Substitutions in a minibinder against a FlgD Ig-like domain-containing protein

The target was a FlgD Ig-like domain-containing protein from Nitrospirota, possibly a single domain of it.

Target sequence: MDTADAKRKPVQRSQPDLRILSITASPEFYTPQAGSLDFAIEIELPKDLDGATILEVSSLISSPSRRSMRFLSNRQPAGTASAPASSHAGQPEGKPRIAVKLTWDGTDQTRQVVENGKYSYEVRAKLLAVGEKGPRTKMVSWPKRGIIEVR

Starting binder sequence: QREIIRVLIEFLGSIYAVLLYWKDEADEEEIRRLISRALRVVRRIADRLREGDVYEITHRSDGRARRARIAEELERAAEDFIRELEEAARRR

Here is the predicted structure of the unmutated complex.
């Protein structure tokens, strides 16, 4: 018995060429009054991007009840990415990589200092193209999630 | 009084954060317009609260029932916006 439908269901791509490789949040235990929290995010880009393509990295930070939330974002030209391979070792292999930083000052979207607790975050990367009616999303990475402990 | 106002502002701020996070997920023009309209509405309400409409409501002697009605209406509107965004994201 042929299972043609099963063959078609897994044909979709599992992950976009735009990928979040790692996220490091520091400090591990965050006290808002003591300073900011930095997310160091490493991103792999597709090859051969148009020079006008914009990389946006964004995060949504949420309290457990979702009553306190904060949006963070960074936009920059995608063409600032560096190739992973040196020209000395031969032709470059692999896709360009770029490091992006998001900084949180420990406030919610209304600029109120958040309460202590375990906050979740989700990070996405997007490639935006400039179109007739403004930027348009070309590609979105799979999200990466984590936890921030606010003390 | 002040606690109710703070909860409302916090909730509107959270809706605003969600709208910003999802803004560019929609490639279809209609969904993008919906998100943009929601952002403008939430921003306008937040600005009105900041500019003192809440102060006037808070200081009226007969305002307790009115404030509760406004708070409930805002909470419902916020929940409706979040539901619309979640539905739009699923259709995408």
């Amino acid at each position: 018995m042929d299972t043609a439908d099963a063959k078609r269901k897994p044909v979709q791509r599992s992950q976009p060429d735009l990928r979040i490789l790692s996220i490091t949040a520091s400090p591990e235990f965050y006290t808002p009054q003591a300073g900011s929290l930095d997310f160091a995010i490493e991103i792999e880009l597709p090859k051969d991007l148009d020079g006008a393509t914009i990389l946006e990295v964004s995060s949504l930070i949420s309290s457990p009840s979702r009553r306190s939330m904060r949006f963070l974002s960074n936009r920059q030209p995608a063409g600032t990415a560096s190739a992973p391979a040196s020209s000395h070792a031969g032709q470059p292999e692999g896709k360009p990589r770029i490091a992006v930083k998001l900084t949180w000052d420990g406030t919610d979207q209304t600029r109120q200092v958040v309460e202590n607790g375990k906050y979740s975050y989700e990070v996405r990367a997007k490639l935006l193209a400039v179109g007739e009616k403004g930027p348009r999303t070309k590609m979105v990475s799979w999200p990466k999630r984590g936890i921030i402990e606010v003390r | 009084q002040r606690e109710i106002i703070r909860v409302l502002i916090e909730f509107l701020g959270s809706i605003y954060a969600v709208l910003l996070y999802w803004k560019d997920e929609a490639d279809e023009e209609e969904i993008r317009r919906l998100i943009s309209r929601a952002l403008r509405v939430v921003r306008r309400i937040a600005d009105r609260l900041r500019e003192g409409d809440v102060y006037e409501i808070t200081h009226r002697s007969d305002g307790r029932a009115r404030r509760a009605r406004i708070a409930e209406e805002l909470e419902r509107a916020a929940e409706d916006f979040i539901r619309e965004l979640e539905e739009a994201a699923r259709r995408r």

All structures here were computed, and every verdict on binding was derived from those models, not from measurement.

Mutant 1. E10L + D27E was predicted to be deleterious. In the starting design, E10 on binder helix 1 formed a salt bridge with target R67 and a hydrogen bond with S68, although it lay near the like-charged D108. Binder D27, in a loop, had no lasting contact. The mutant could not be placed reliably on the target. Leucine can make neither polar interaction, a plausible cause, but the substitutions were not tested separately.

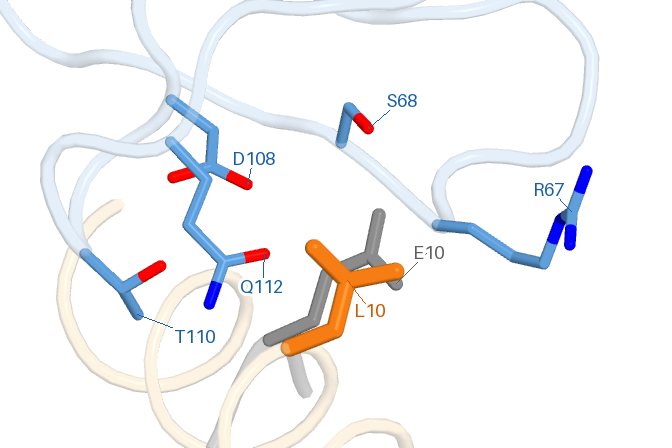
E10L near target R67, S68 and D108, with the old side chain in gray, the new one in orange and target residues in blue. Here and below, any dashes link polar atoms that lie close in one sampled model; the text counts only contacts that most of the models share.

Mutant 2. A17P was expected to reduce affinity. Binder A17, in helix 1, had nestled against target M69, R70, F71 and Q109, and with proline there no dependable complex emerged. Proline lacks the backbone NH that a helix needs and may have distorted this closely fitted stretch.

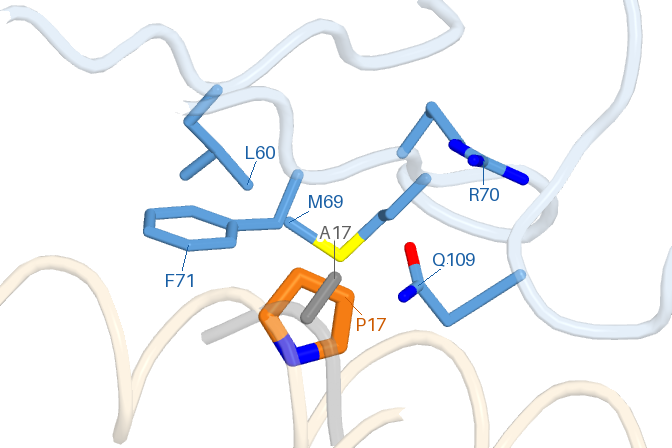
A17P beside target M69, R70, F71 and Q109.

Mutant 3. The pair A17D + E29D was computed to be unfavorable, and its binding mode was uncertain. Binder E29, on helix 2, had not engaged the target, so suspicion fell on position 17, without proof. Aspartate would bring extra bulk and a charge, costly to strip of water, to where a methyl group had met target M69 and F71.

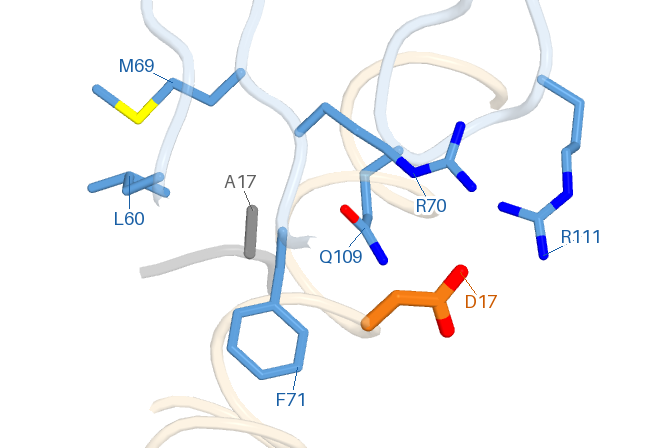
A17D with target M69, R70, F71 and Q109.

Mutant 4. For L20H, the prediction was reduced affinity. Binder L20, one helical turn beyond A17, had rested on the ring of target F71, and the histidine mutant found no convincing position. A more polar side chain probably covered that hydrophobic ring less well.

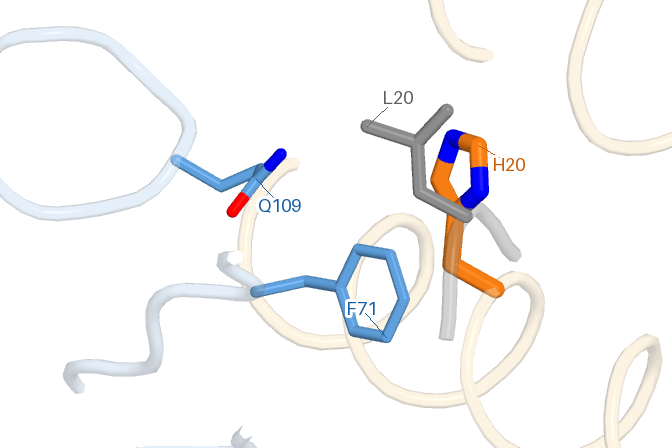
L20H next to target F71 and Q109.

Mutant 5. L20E was predicted to be deleterious, again without a trustworthy model of the complex. Glutamate put a charge where leucine had offered target F71 a nonpolar surface. Together with the histidine result, this suggested that binder position 20 needed hydrophobic character.

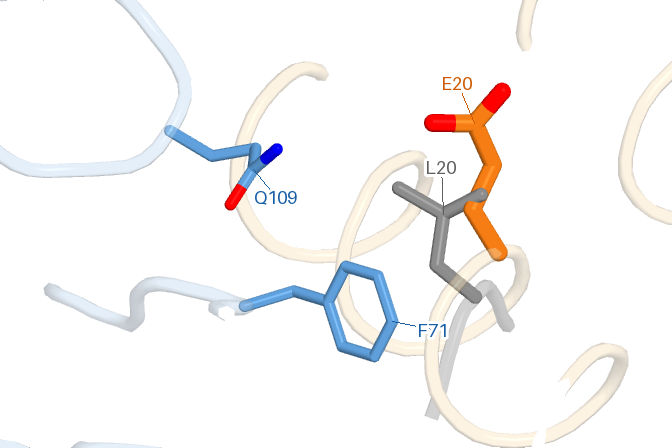
L20E alongside target F71 and Q109.

Mutant 6. Y21K was computed to be unfavorable. Binder Y21, on helix 1, had lain across the target's strands, touching S58, S59, L60 and F71 and hydrogen bonding to E122 and R124. With lysine, the docking became unreliable. Lysine could in principle pair with E122, but it lacks the broad ring and would bring a positive charge near R124.

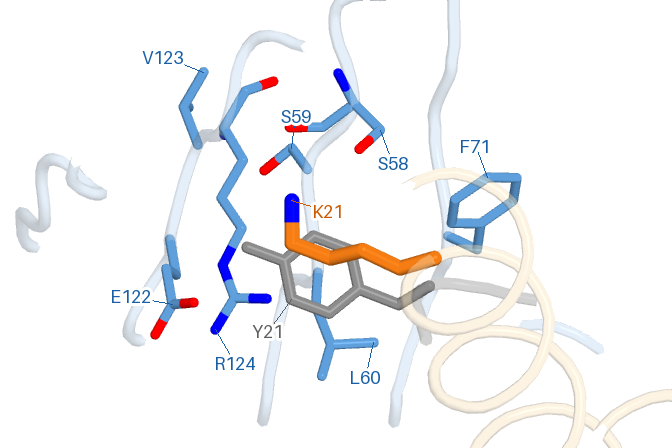
Y21K among target S58, L60, F71, E122 and R124.

Mutant 7. With A17I, affinity was expected to fall, and the model did not settle on a complex. Isoleucine is nonpolar like alanine, but larger and branched close to the backbone. The space beside target M69, R70 and F71 apparently could not accommodate it.

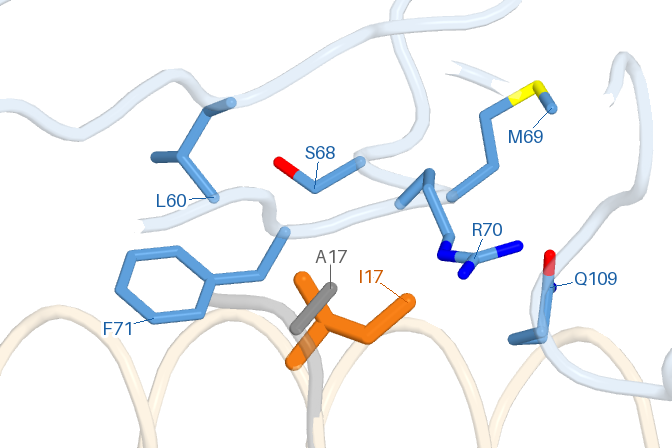
A17I facing target M69, R70, F71 and Q109.

Mutant 8. S14D was predicted to be deleterious. On binder helix 1, S14 had hydrogen bonded to the backbone of target R67 and M69 while touching M69. The aspartate mutant had no well-defined placement. A serine hydroxyl can both donate and accept hydrogen bonds, whereas a carboxylate only accepts them, and the larger, charged group probably fitted poorly so near the target's main chain.

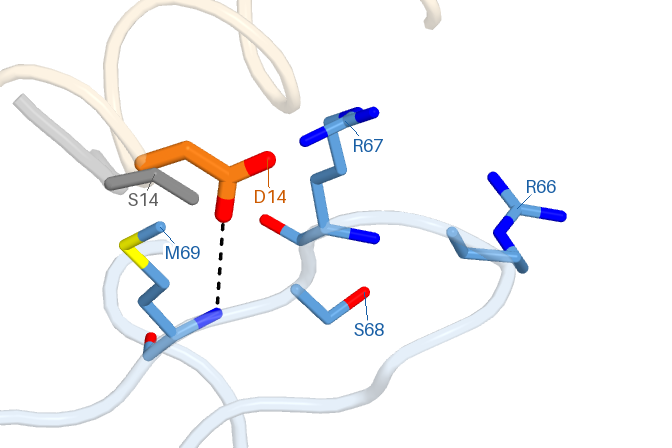
S14D by target R66, R67, S68 and M69.

Mutant 9. A17L was computed to be unfavorable, with no credible complex to inspect. Leucine suits a helix well, so helix distortion was an unlikely explanation here. Every replacement tried at binder position 17 was bulkier than alanine, which pointed to a shortage of room against target M69, R70, F71 and Q109.

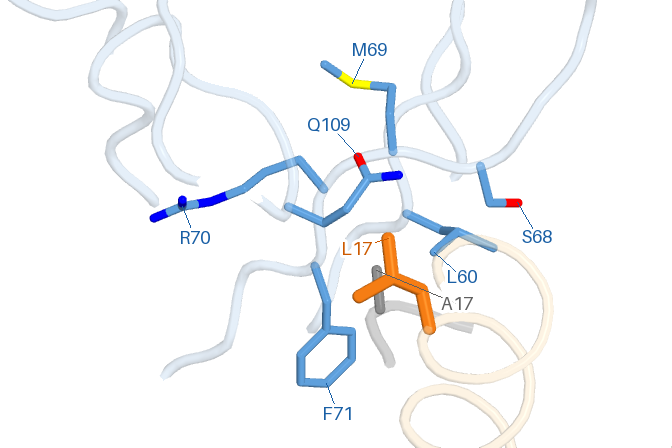
L17 replacing A17 (A17L), near target M69, R70, F71 and Q109.

Mutant 10. Y21R + D27L was expected to reduce affinity, and its position on the target was doubtful. Binder D27 had been uninvolved in the interface, whereas Y21 had combined ring packing with hydrogen bonds to target E122 and R124. Arginine, like lysine, is flexible and positive and probably could not reproduce that fit, although a contribution from D27L was not excluded. The starting design remained the incumbent.

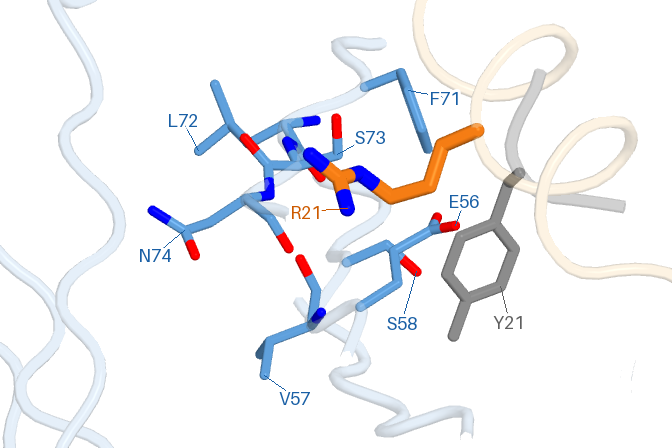
Y21R with target E56, S58, F71 and S73.

Mutant 11. I15V + A78M was predicted to be beneficial and became the incumbent. Binder position 15, on helix 1, made no consistent target contact with either side chain. On helix 3, A78 had made none either, but the longer methionine just grazed target R66. Elsewhere, a backbone hydrogen bond appeared between binder Y21 and target R124, while binder E10 lost its hydrogen bond to target S68. The added reach or a subtle repacking of the binder may have helped, but neither substitution could be credited alone.

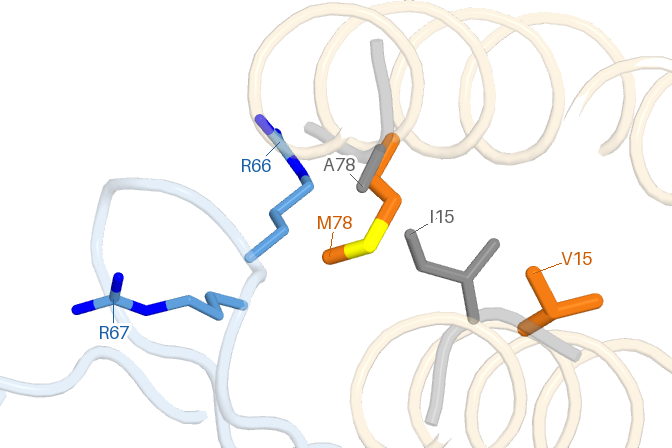
I15V + A78M, with target R66 and R67.

Mutant 12. Built on this new incumbent, G13A + Y21K was expected to reduce affinity sharply. Binder G13, on helix 1, had only brushed target Q109 and T110, while Y21 had held its extensive contacts on the strands. No reliable complex was obtained. Y21K had already been unfavorable alone, so this pair said little about the glycine.

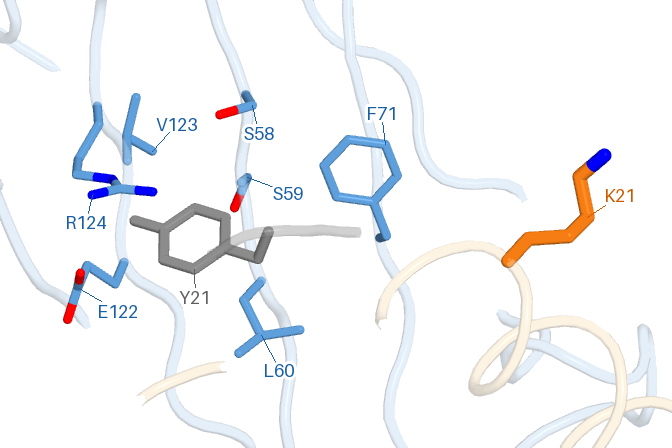
Y21K, from G13A + Y21K, amid target S58, L60, F71, E122 and R124.

Mutant 13. G13A by itself was computed to be strongly unfavorable, leaving the binder without a clear docking position. Alanine normally stabilizes a helix better than glycine does. Here the absence of a side chain probably let binder helix 1 approach target Q109 and T110 so closely that even a methyl group was too much. A light contact evidently did not imply spare room.

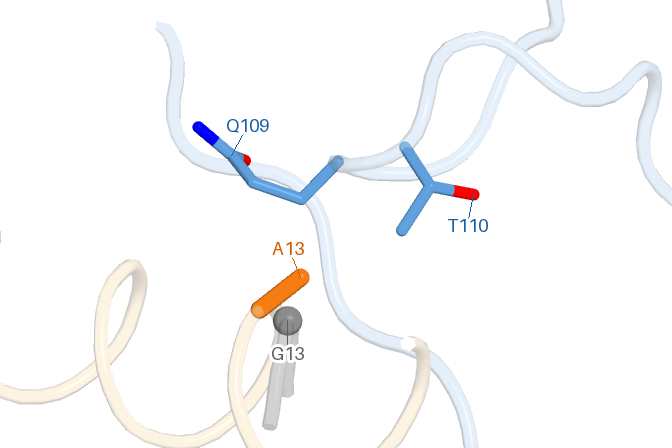
G13A opposite target Q109 and T110.

Mutant 14. For E10D + E79Y, the predicted effect was severely deleterious. In the incumbent, the only notable feature of binder E10 was its proximity to the like-charged target D108, and E79 on binder helix 3 had no regular partner. The mutant's binding mode was unresolved. Aspartate is shorter and less helix-friendly than glutamate, but the contacts did not explain the loss or show which substitution caused it.

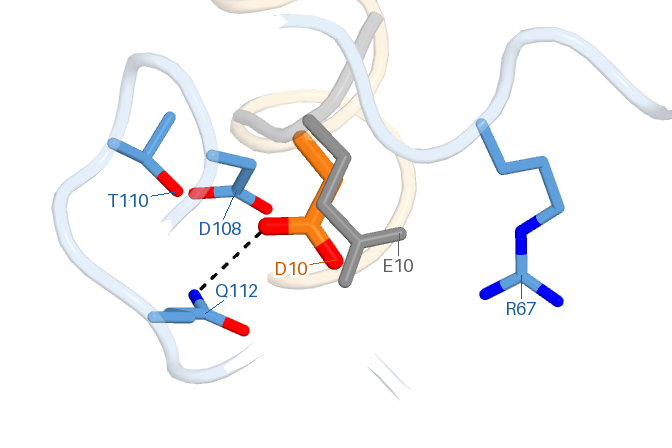
E10D, from E10D + E79Y, near target R67, D108, T110 and Q112.

Mutant 15. E25Q was expected to reduce affinity. Binder E25, toward the end of helix 1, had formed a salt bridge with target R124; glutamine still touched R124 but without the charge pairing. The binder also shifted. Its D24 gained contact with target F71, a hydrogen bond to S58 and a backbone hydrogen bond with K126, while its I9 left target T110 and its Y21 left S58 and S59. The negative charge seemed to help hold the helix in register, and the new contacts did not make up for its removal.

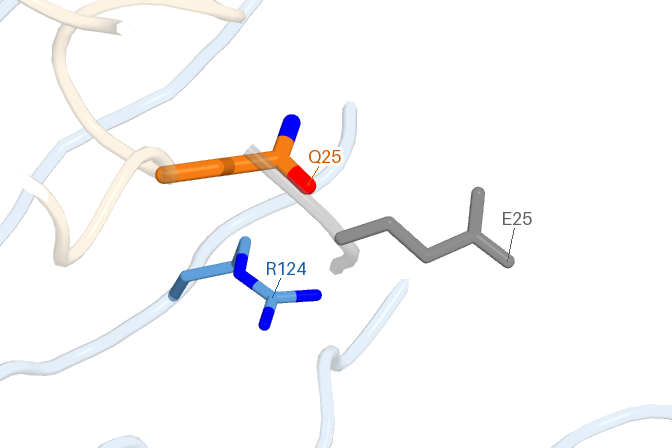
E25Q beside target R124.

Mutant 16. Y21H was computed to be highly unfavorable, and no firm placement was found. Histidine kept an aromatic ring at binder position 21, but a smaller and more polar one. Like lysine and arginine, it presumably could not both cover target L60 and F71 and make tyrosine's hydrogen bonds to E122 and R124.

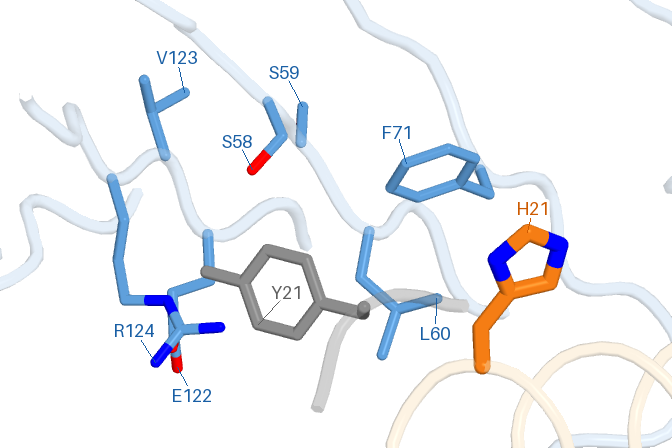
Y21H surrounded by target S58, L60, F71, E122 and R124.

Mutant 17. R48E was expected to enhance affinity greatly and took over as the incumbent. Neither arginine nor glutamate at this site on binder helix 2 made a persistent contact with the target. On binder helix 3, however, E75 now met target S65 and M78 settled against R66, while binder D24 lost a salt bridge with target K126. The effect was apparently indirect. The charge reversal may have suited the arginine-rich target surface or adjusted how the binder's helices sat together, but the contacts did not establish a cause.

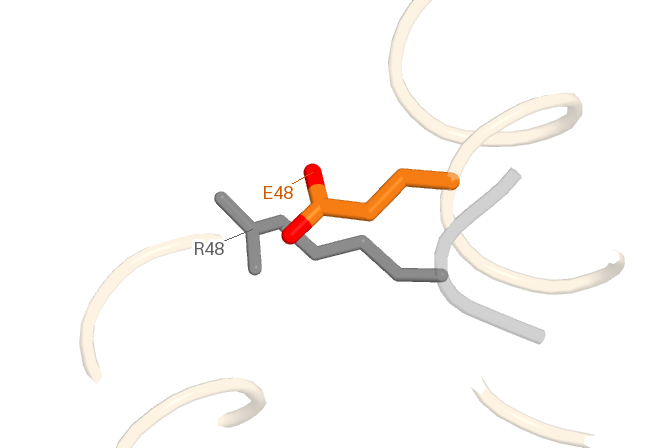
R48E, with no target residue near enough to be drawn.

Mutant 18. E10Y was predicted to be strongly deleterious. On binder helix 1, tyrosine removed the like-charge pairing with target D108 and made contact with R67 and Q112, which looked attractive locally. Binder K23 also gained a salt bridge with target E56, and binder E79 reached S65. However, binder E75 and M78 lost their hold on target S65 and R66, binder E25 no longer lay against K126, and binder R83 came near the like-charged R66. The larger ring probably disturbed the wider fit by more than it added.

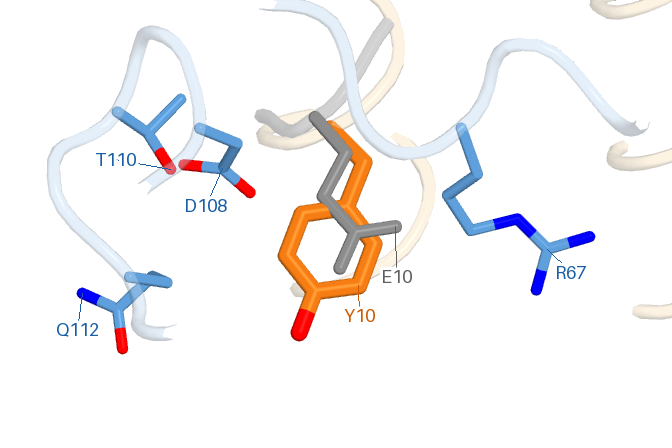
E10Y against target R67, D108, T110 and Q112.

The best design overall was mutant 17, which carried I15V + A78M + R48E. Its interface was modelled with confidence, and its predicted binding was far better than that of the starting design.

Final binder sequence: QREIIRVLIEFLGSVYAVLLYWKDEADEEEIRRLISRALRVVRRIADELREGDVYEITHRSDGRARRARIAEELERAMEDFIRELEEAARRR

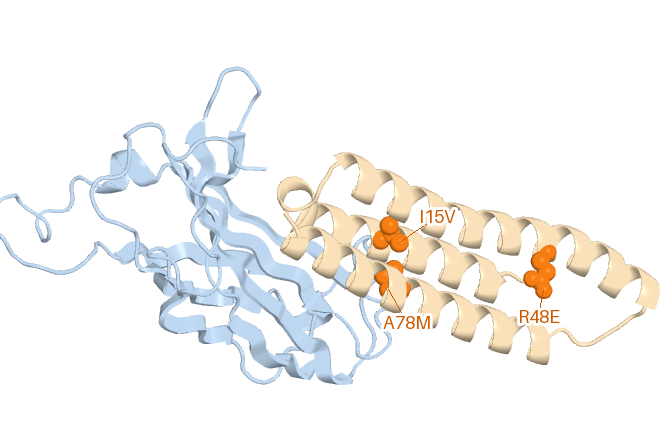
The whole final complex, with the target in pale blue, the binder in pale orange and the side chains that differ from the start as orange spheres.

For this target, the predictions favored a binder whose helix 1 lay very close to the surface. That meant glycine at binder position 13 by target Q109 and T110, serine at 14 bonding to the backbone of the target's R66–R67 loop, and alanine at 17 against M69 and R70. Further along, they favored a hydrophobic leucine at 20 on target F71, tyrosine at 21 spanning the strands to E122 and R124, and a negative glutamate at 25 paired with R124 and K126. Binder I9, Y16, V18 and W22 added contacts but were never varied.

On binder helix 3, E75, M78 and I82 extended the interface over target S65, R66 and M69. The best design also had valine at 15 and glutamate at 48, neither in steady contact with the target. The predictions argued against added bulk at binder positions 13, 14 and 17, polar side chains at 20, lysine, arginine or histidine at 21, and loss of the charge at 25. They also favored keeping E10 despite its proximity to target D108, since no mutant that replaced it was computed to bind as well as its incumbent.